# Designing a minibinder against a Clostridium botulinum pentapeptide repeat-containing protein

Target sequence: MMKKDFSAVNLMDSVLEGSDLTTSFFKSSSLSNVKFDGSNLAGATFTASDLKAASFRNCTLDNASFKSSDLARACFDGLTLRGVVFDKSNLKDASFKGTILKDVSFKYSDVKRAIFDGATMDRITYAILKNNNAILTNIIIVQ

Starting binder sequence: DEDEERVERFLRRFGLRRLLRRFRRMSRDEKRQFIRLMAYFLEEEEEEDGAEFLRRLDEEEEEEDEEERGLSGAERYIWRLFRAFLEVEQ

A model of the two together, with the target as the first chain:
Amino acid sequence: MMKKDFSAVNLMDSVLEGSDLTTSFFKSSSLSNVKFDGSNLAGATFTASDLKAASFRNCTLDNASFKSSDLARACFDGLTLRGVVFDKSNLKDASFKGTILKDVSFKYSDVKRAIFDGATMDRITYAILKNNNAILTNIIIVQ
Amino acid sequence: DEDEERVERFLRRFGLRRLLRRFRRMSRDEKRQFIRLMAYFLEEEEEEDGAEFLRRLDEEEEEEDEEERGLSGAERYIWRLFRAFLEVEQ
């Protein structure tokens, strides 16, 4: 995939399943309700984007950044998230059920009511999520 | 030691004077745990992001417990985070 810059686009409600979007730029984009399911989004940048209720089922998101994005109600269930940045994002009511979090940052994010049932994470991530009222059931603490 | 000095510099830089005073009174074991927690912040290069976040902290803690007496909103956030961090300690 050679086209890499989708900044300031409106793809609300679009279906982008199974796409190769590695290192793509979606900065300041309208992406609410987008279905990325099965896509390769490694290294993609969604900075300052509207991703409310977007679905990332079966995606590869290694080293992706969602800094300052609105991810309310977005779905990340079942993923292994490696090196992902959610800093300053809105993650209210987002779902991370069954995720494995490796080197993932939630610094300064709003995770109120985000669901981490069955997730695996380190102690610092757990403390941050708990302090910010995430739903932490059946957590596996590593490290 | 060096890690202790780094934490003190961080607390002074962000004006967290009451939290600094509490840190200095911690037992050796407590200091070690607090240093581990603060390592997350000590790697920070984005001072303005942190400052903005701390300014937005809600003061709904009008029901603060005795341990939080006198702490700023920013200090209360870090203090509560530390207590949550300790709950996981094995």

Every structure and outcome described here was computed, and none was measured.

## 1. E46D and V88N

The binder's loop residue E46 formed a salt bridge with target K67, and its V88, in helix 5, packed against target R123, Y126 and I141. Computed binding was about unchanged, and the starting design remained the incumbent. D46 made no steady contact, N88 touched only Y126, and binder E44 lost its salt bridge to target K107, so these contacts seemed expendable.

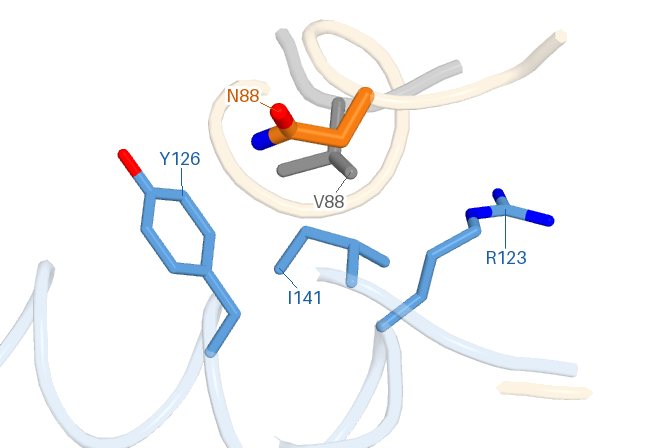
V88N beside target R123, Y126 and I141, with the old side chain gray, the new one orange and target residues blue. Dashes in these pictures mark polar contacts in a single prediction; a bond that most other predictions lack is treated as absent in the text.

## 2. D49Y and F85T

In helix 4, binder D49 packed and paired its charge with target K88. Binder F85, in helix 5, lay against target R123, I124 and A127, its backbone hydrogen-bonded to R123. The variant came out behind in the prediction, with no reliable pose. Losing either the charge or the large ring could have been responsible.

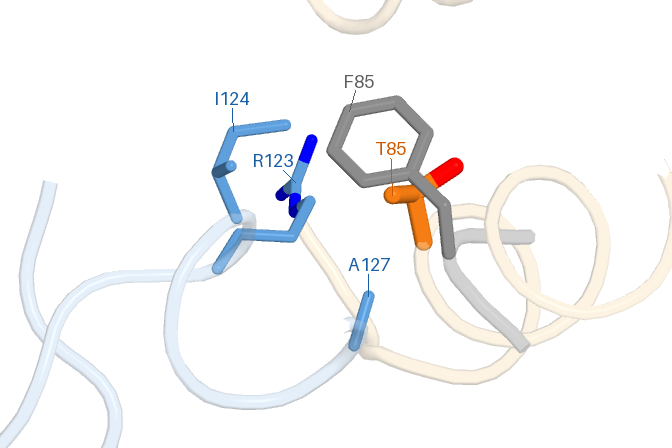
F85T beside target R123, I124 and A127.

## 3. F85M

This mutation alone replaced the ring lying on target R123, I124 and A127. Computed binding went down, and the binder could not be placed confidently. Methionine is hydrophobic but flexible, so the patch probably needed phenylalanine's broad, rigid face.

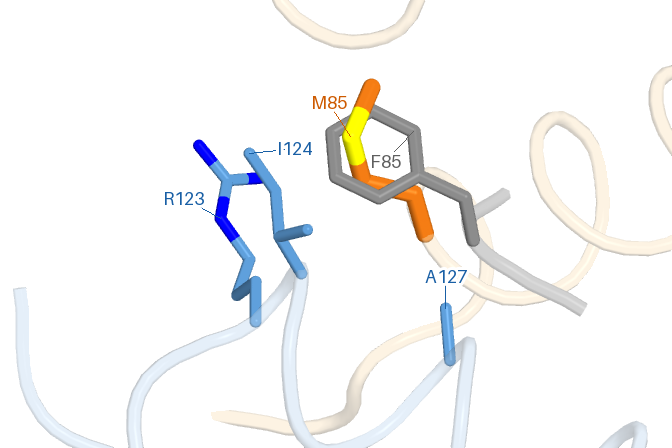
F85M beside target R123, I124 and A127.

## 4. V88T

Binder V88 still rested on target R123, Y126 and I141. The variant came out ahead in the prediction and became the incumbent. T88 preserved that packing and added a hydrogen bond to R123. Elsewhere, binder A84 reached target K130, while E46 lost its salt bridge. Threonine likely helped by offering a hydroxyl while keeping valine's branched shape, which asparagine lacks.

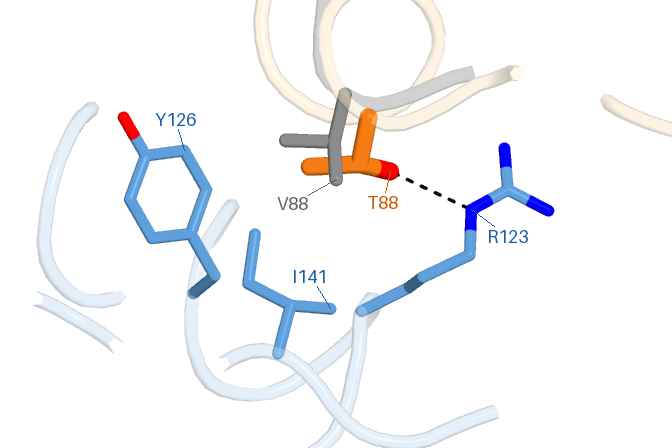
V88T beside target R123, Y126 and I141.

## 5. D49N and F85L

Binder D49 now touched target Y108 as well as K88, and F85 still covered R123, I124 and A127. This pair fell behind the incumbent in the prediction and gave no dependable pose. Leucine may have been another poor substitute for the ring, though the loss of D49's charge could also have mattered.

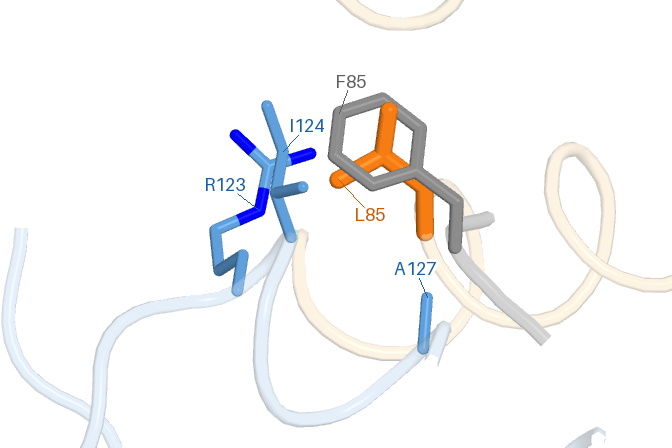
F85L beside target R123, I124 and A127.

## 6. F41L, Y77I and L81I

Binder F41, in helix 3, packed on target Y108. In helix 5, Y77 hydrogen-bonded to target N131 and N132, and L81 lay against A127, I128 and N131. Computed binding dropped sharply, leaving no confident pose. Two aromatic rings and a hydroxyl disappeared together, and isoleucine suits helices less than leucine does, so several causes were plausible.

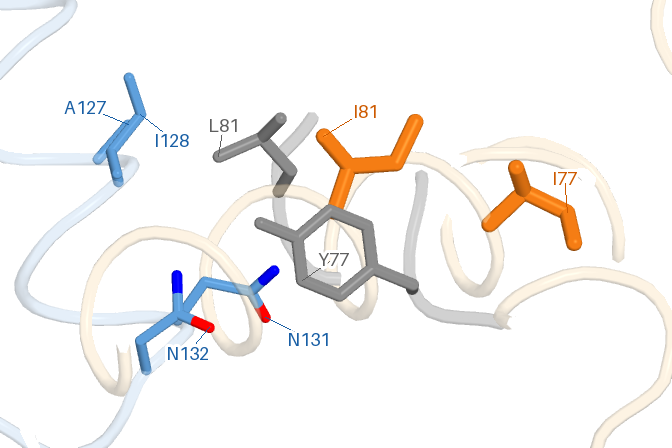
L81I and Y77I beside target A127, I128, N131 and N132, with the variant laid onto the earlier design's pose.

## 7. R36E, D58N and A84R

Binder R36, in helix 3, sat near the like-charged target R123. D58, in helix 4, had no steady contact, and A84, in helix 5, packed on target A127 and K130. Computed binding went up, and all three mutations were carried forward. E36 only grazed R123 and I124, N58 stayed clear, and R84 kept alanine's contacts, while binder E87 lost a salt bridge to K130. Relief of charge repulsion was a plausible cause, but no mutation was tested alone.

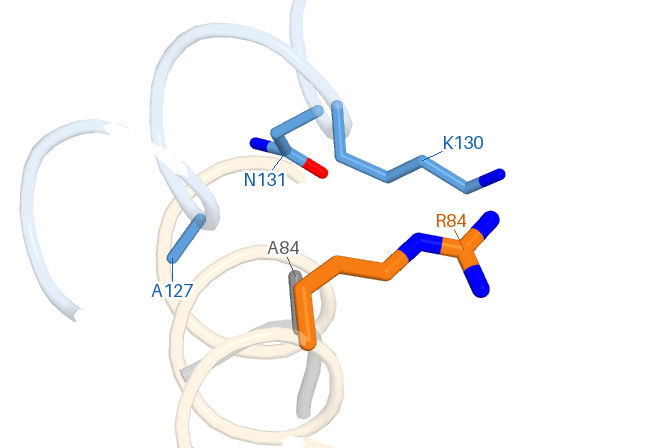
A84R beside target A127, K130 and N131.

## 8. D49E

Binder D49 had a salt bridge to target K88 and packed against K88 and Y108. With glutamate, the prediction came out about level, and the incumbent stayed. E49 kept those contacts and also reached target K67, but the extra salt bridge brought no evident benefit, perhaps because water competes well for exposed charges.

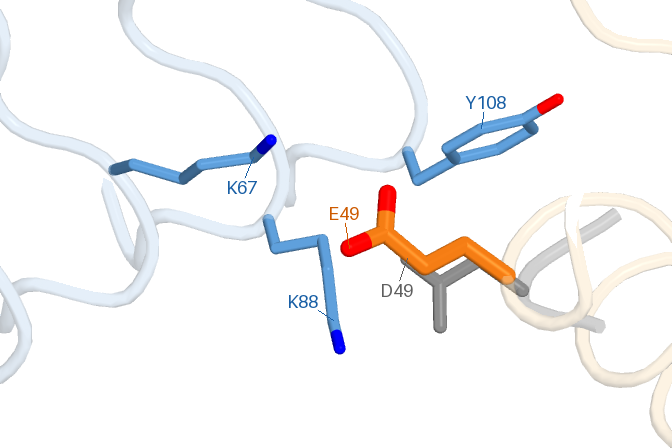
D49E beside target K67, K88 and Y108.

## 9. R6K and E36F

Binder R6, in helix 1, had no steady target contact, and E36 brushed target R123 and I124. The variant came out far behind in the prediction, without a trustworthy pose. Exchanging an acid for a bulky ring beside R123 was the likelier cause, although R6K was not tested separately.

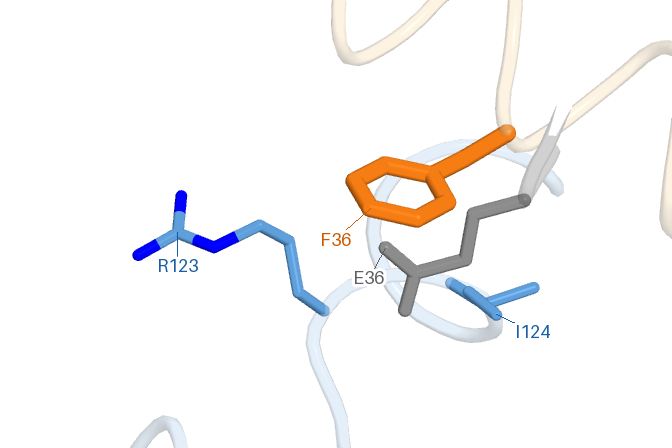
E36F beside target R123 and I124.

## 10. L81A and E89R

Binder L81 packed on target A127, I128 and N131, while E89, in the closing loop, by now scarcely touched R123. Computed binding rose greatly, making this the incumbent. Both new residues made only light contact. However, binder E36 gained a salt bridge to target R123 and T88 a backbone hydrogen bond to it, while binder Y40 lost its hydrogen bond to the backbone of target K107. A smaller residue at 81 may have let helix 5 settle differently, but the two mutations could not be separated.

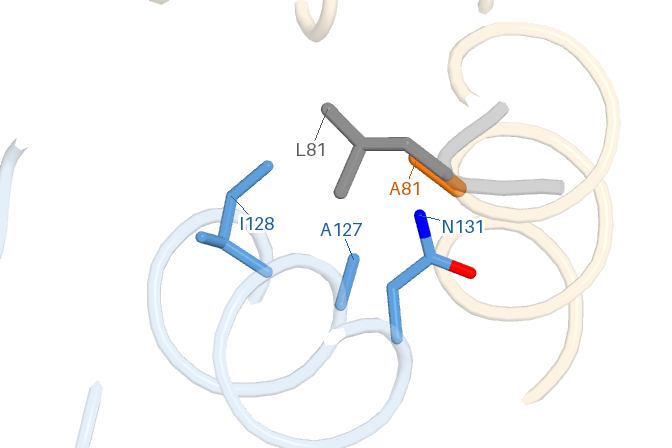
L81A beside target A127, I128 and N131.

## 11. D49E

In the updated incumbent, binder D49 still paired with target K88 and packed on Y108. This time computed binding went down steeply, and no reliable pose emerged. The earlier contacts did not explain why a previously neutral mutation now cost so much; its effect evidently depended on the surrounding sequence.

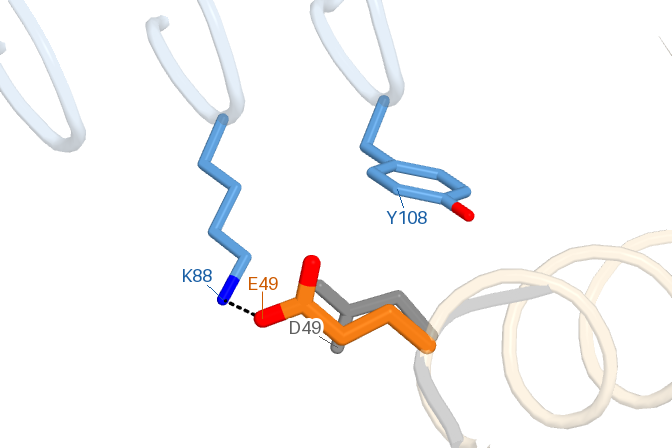
D49E beside target K88 and Y108.

## 12. E45D and D49E

The binder's loop residue E45 grazed target K67, and D49 engaged K88 and Y108. The prediction put this variant far behind. The pose shifted: D45 had no steady contact, E49 hardly reached K88, and binder T88 lost its backbone hydrogen bond to target R123. Since D49E alone had been very costly in this background, it may have accounted for the loss.

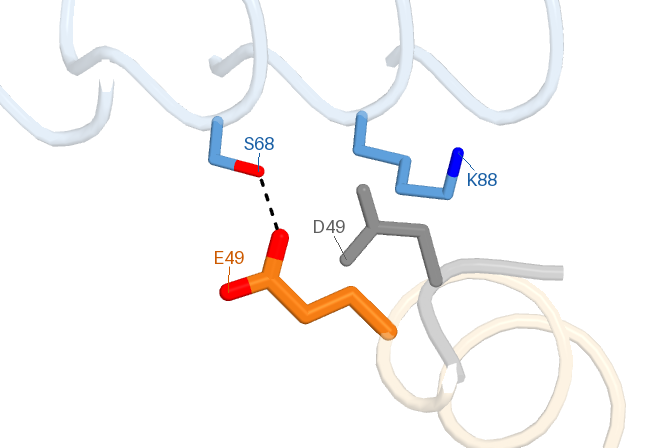
D49E beside target S68 and K88, with the old binder laid onto the new pose.

## 13. E43D

Binder E43, in a loop, hydrogen-bonded through its backbone to target K107. Shortening it sent computed binding down. D43 formed a salt bridge with K107, but binder E46 came near the like-charged target D87, and E36 lost its salt bridge to R123. Those costs probably outweighed the local gain.

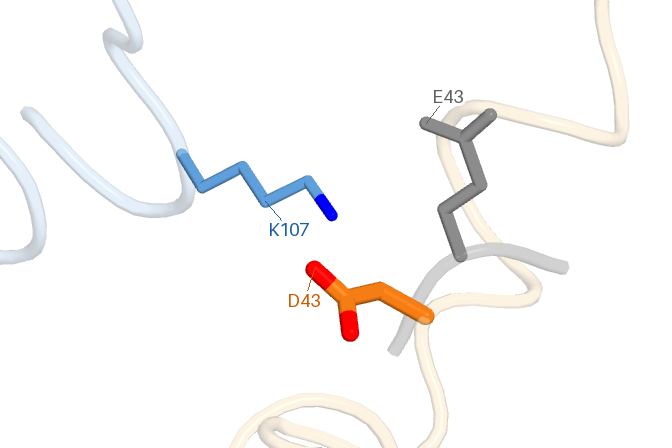
E43D beside target K107.

## 14. L37N and R80F

Binder L37, in helix 3, lightly touched target I124, and R80, in helix 5, lightly touched N131. The variant finished far behind in the prediction and could not be placed with confidence. Such faint contacts did not explain the loss; a polar residue at 37 or a ring at 80 may have disturbed the binder's own packing.

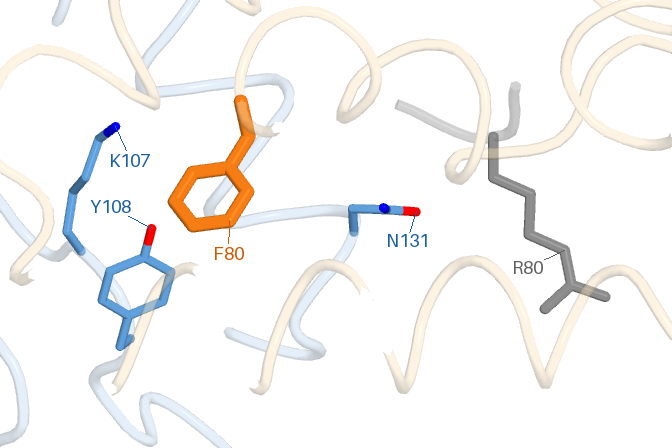
R80F with target K107, Y108 and N131, the variant laid onto the earlier design's pose.

## 15. D49E and G50L

In helix 4, binder D49 engaged target K88 and Y108, and the backbone of G50 hydrogen-bonded to Y108. This variant came out ahead in the prediction and took over as incumbent. E49 and L50 kept the same contacts, while binder Y40 lost a backbone hydrogen bond to target K107. Because D49E alone had fared very poorly here, G50L made the difference. Leucine favors helices much more than glycine does and may have steadied helix 4.

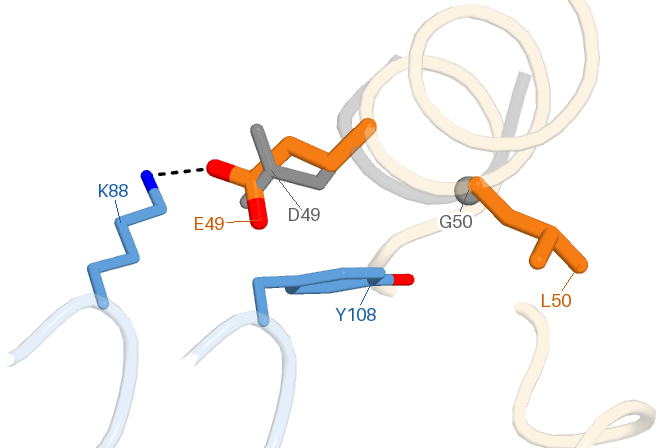
D49E and G50L beside target K88 and Y108.

## 16. E36V and E49D

Binder E36 formed a salt bridge with target R123, and E49 formed one with K88 while packing on Y108. Computed binding fell a long way, and no confident pose remained. As in variant 9, losing the acid beside R123 was a likely cause, though aspartate next to L50 was never tested alone.

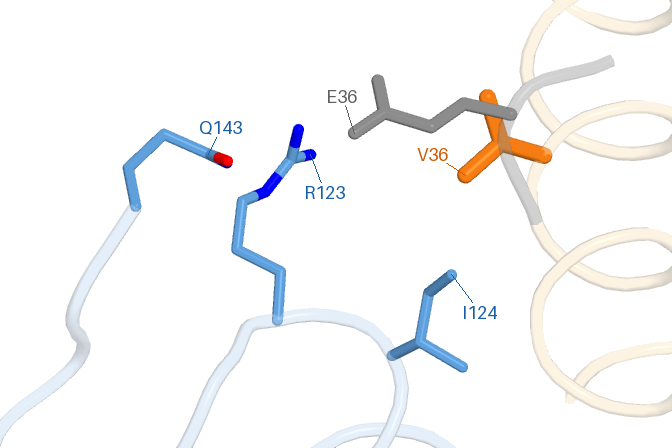
E36V with target R123, I124 and Q143, the variant laid onto the earlier design's pose.

## What the predictions favor

The best design was variant 15, which came out far ahead of the start, with a confidently predicted interface. It carried R36E, D49E, G50L, D58N, L81A, A84R, V88T and E89R.

Final binder sequence: DEDEERVERFLRRFGLRRLLRRFRRMSRDEKRQFIELMAYFLEEEEEEELAEFLRRLNEEEEEEDEEERGLSGAERYIWRAFRRFLETRQ

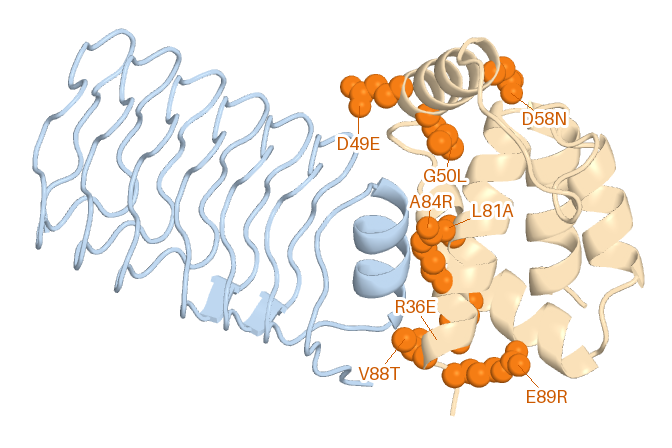
The final complex, with the target pale blue, the binder pale orange and side chains that differ from the start as orange spheres.

The predictions favored surrounding target R123 with complementary binder groups: an acid at 36, hydrogen bonds from Q33 and T88, and phenylalanine at 85, which also covered I124 and A127. Farther along that target helix, binder Y77 and R84 hydrogen-bonded to N131, Y77 also to N132, and E87 to Y126. A small residue at 81 was favored when paired with R89.

Toward the target's loops, binder Y40 packed between K107, I124 and I128, and F53 lay on Y108. The predictions favored an acid at 49 facing target K88, with glutamate coming out ahead only alongside L50.

The results argued against non-aromatic replacements for F85, shortening E43 and, less certainly, a positive or hydrophobic residue at 36. An added salt bridge was not enough on its own to raise computed binding.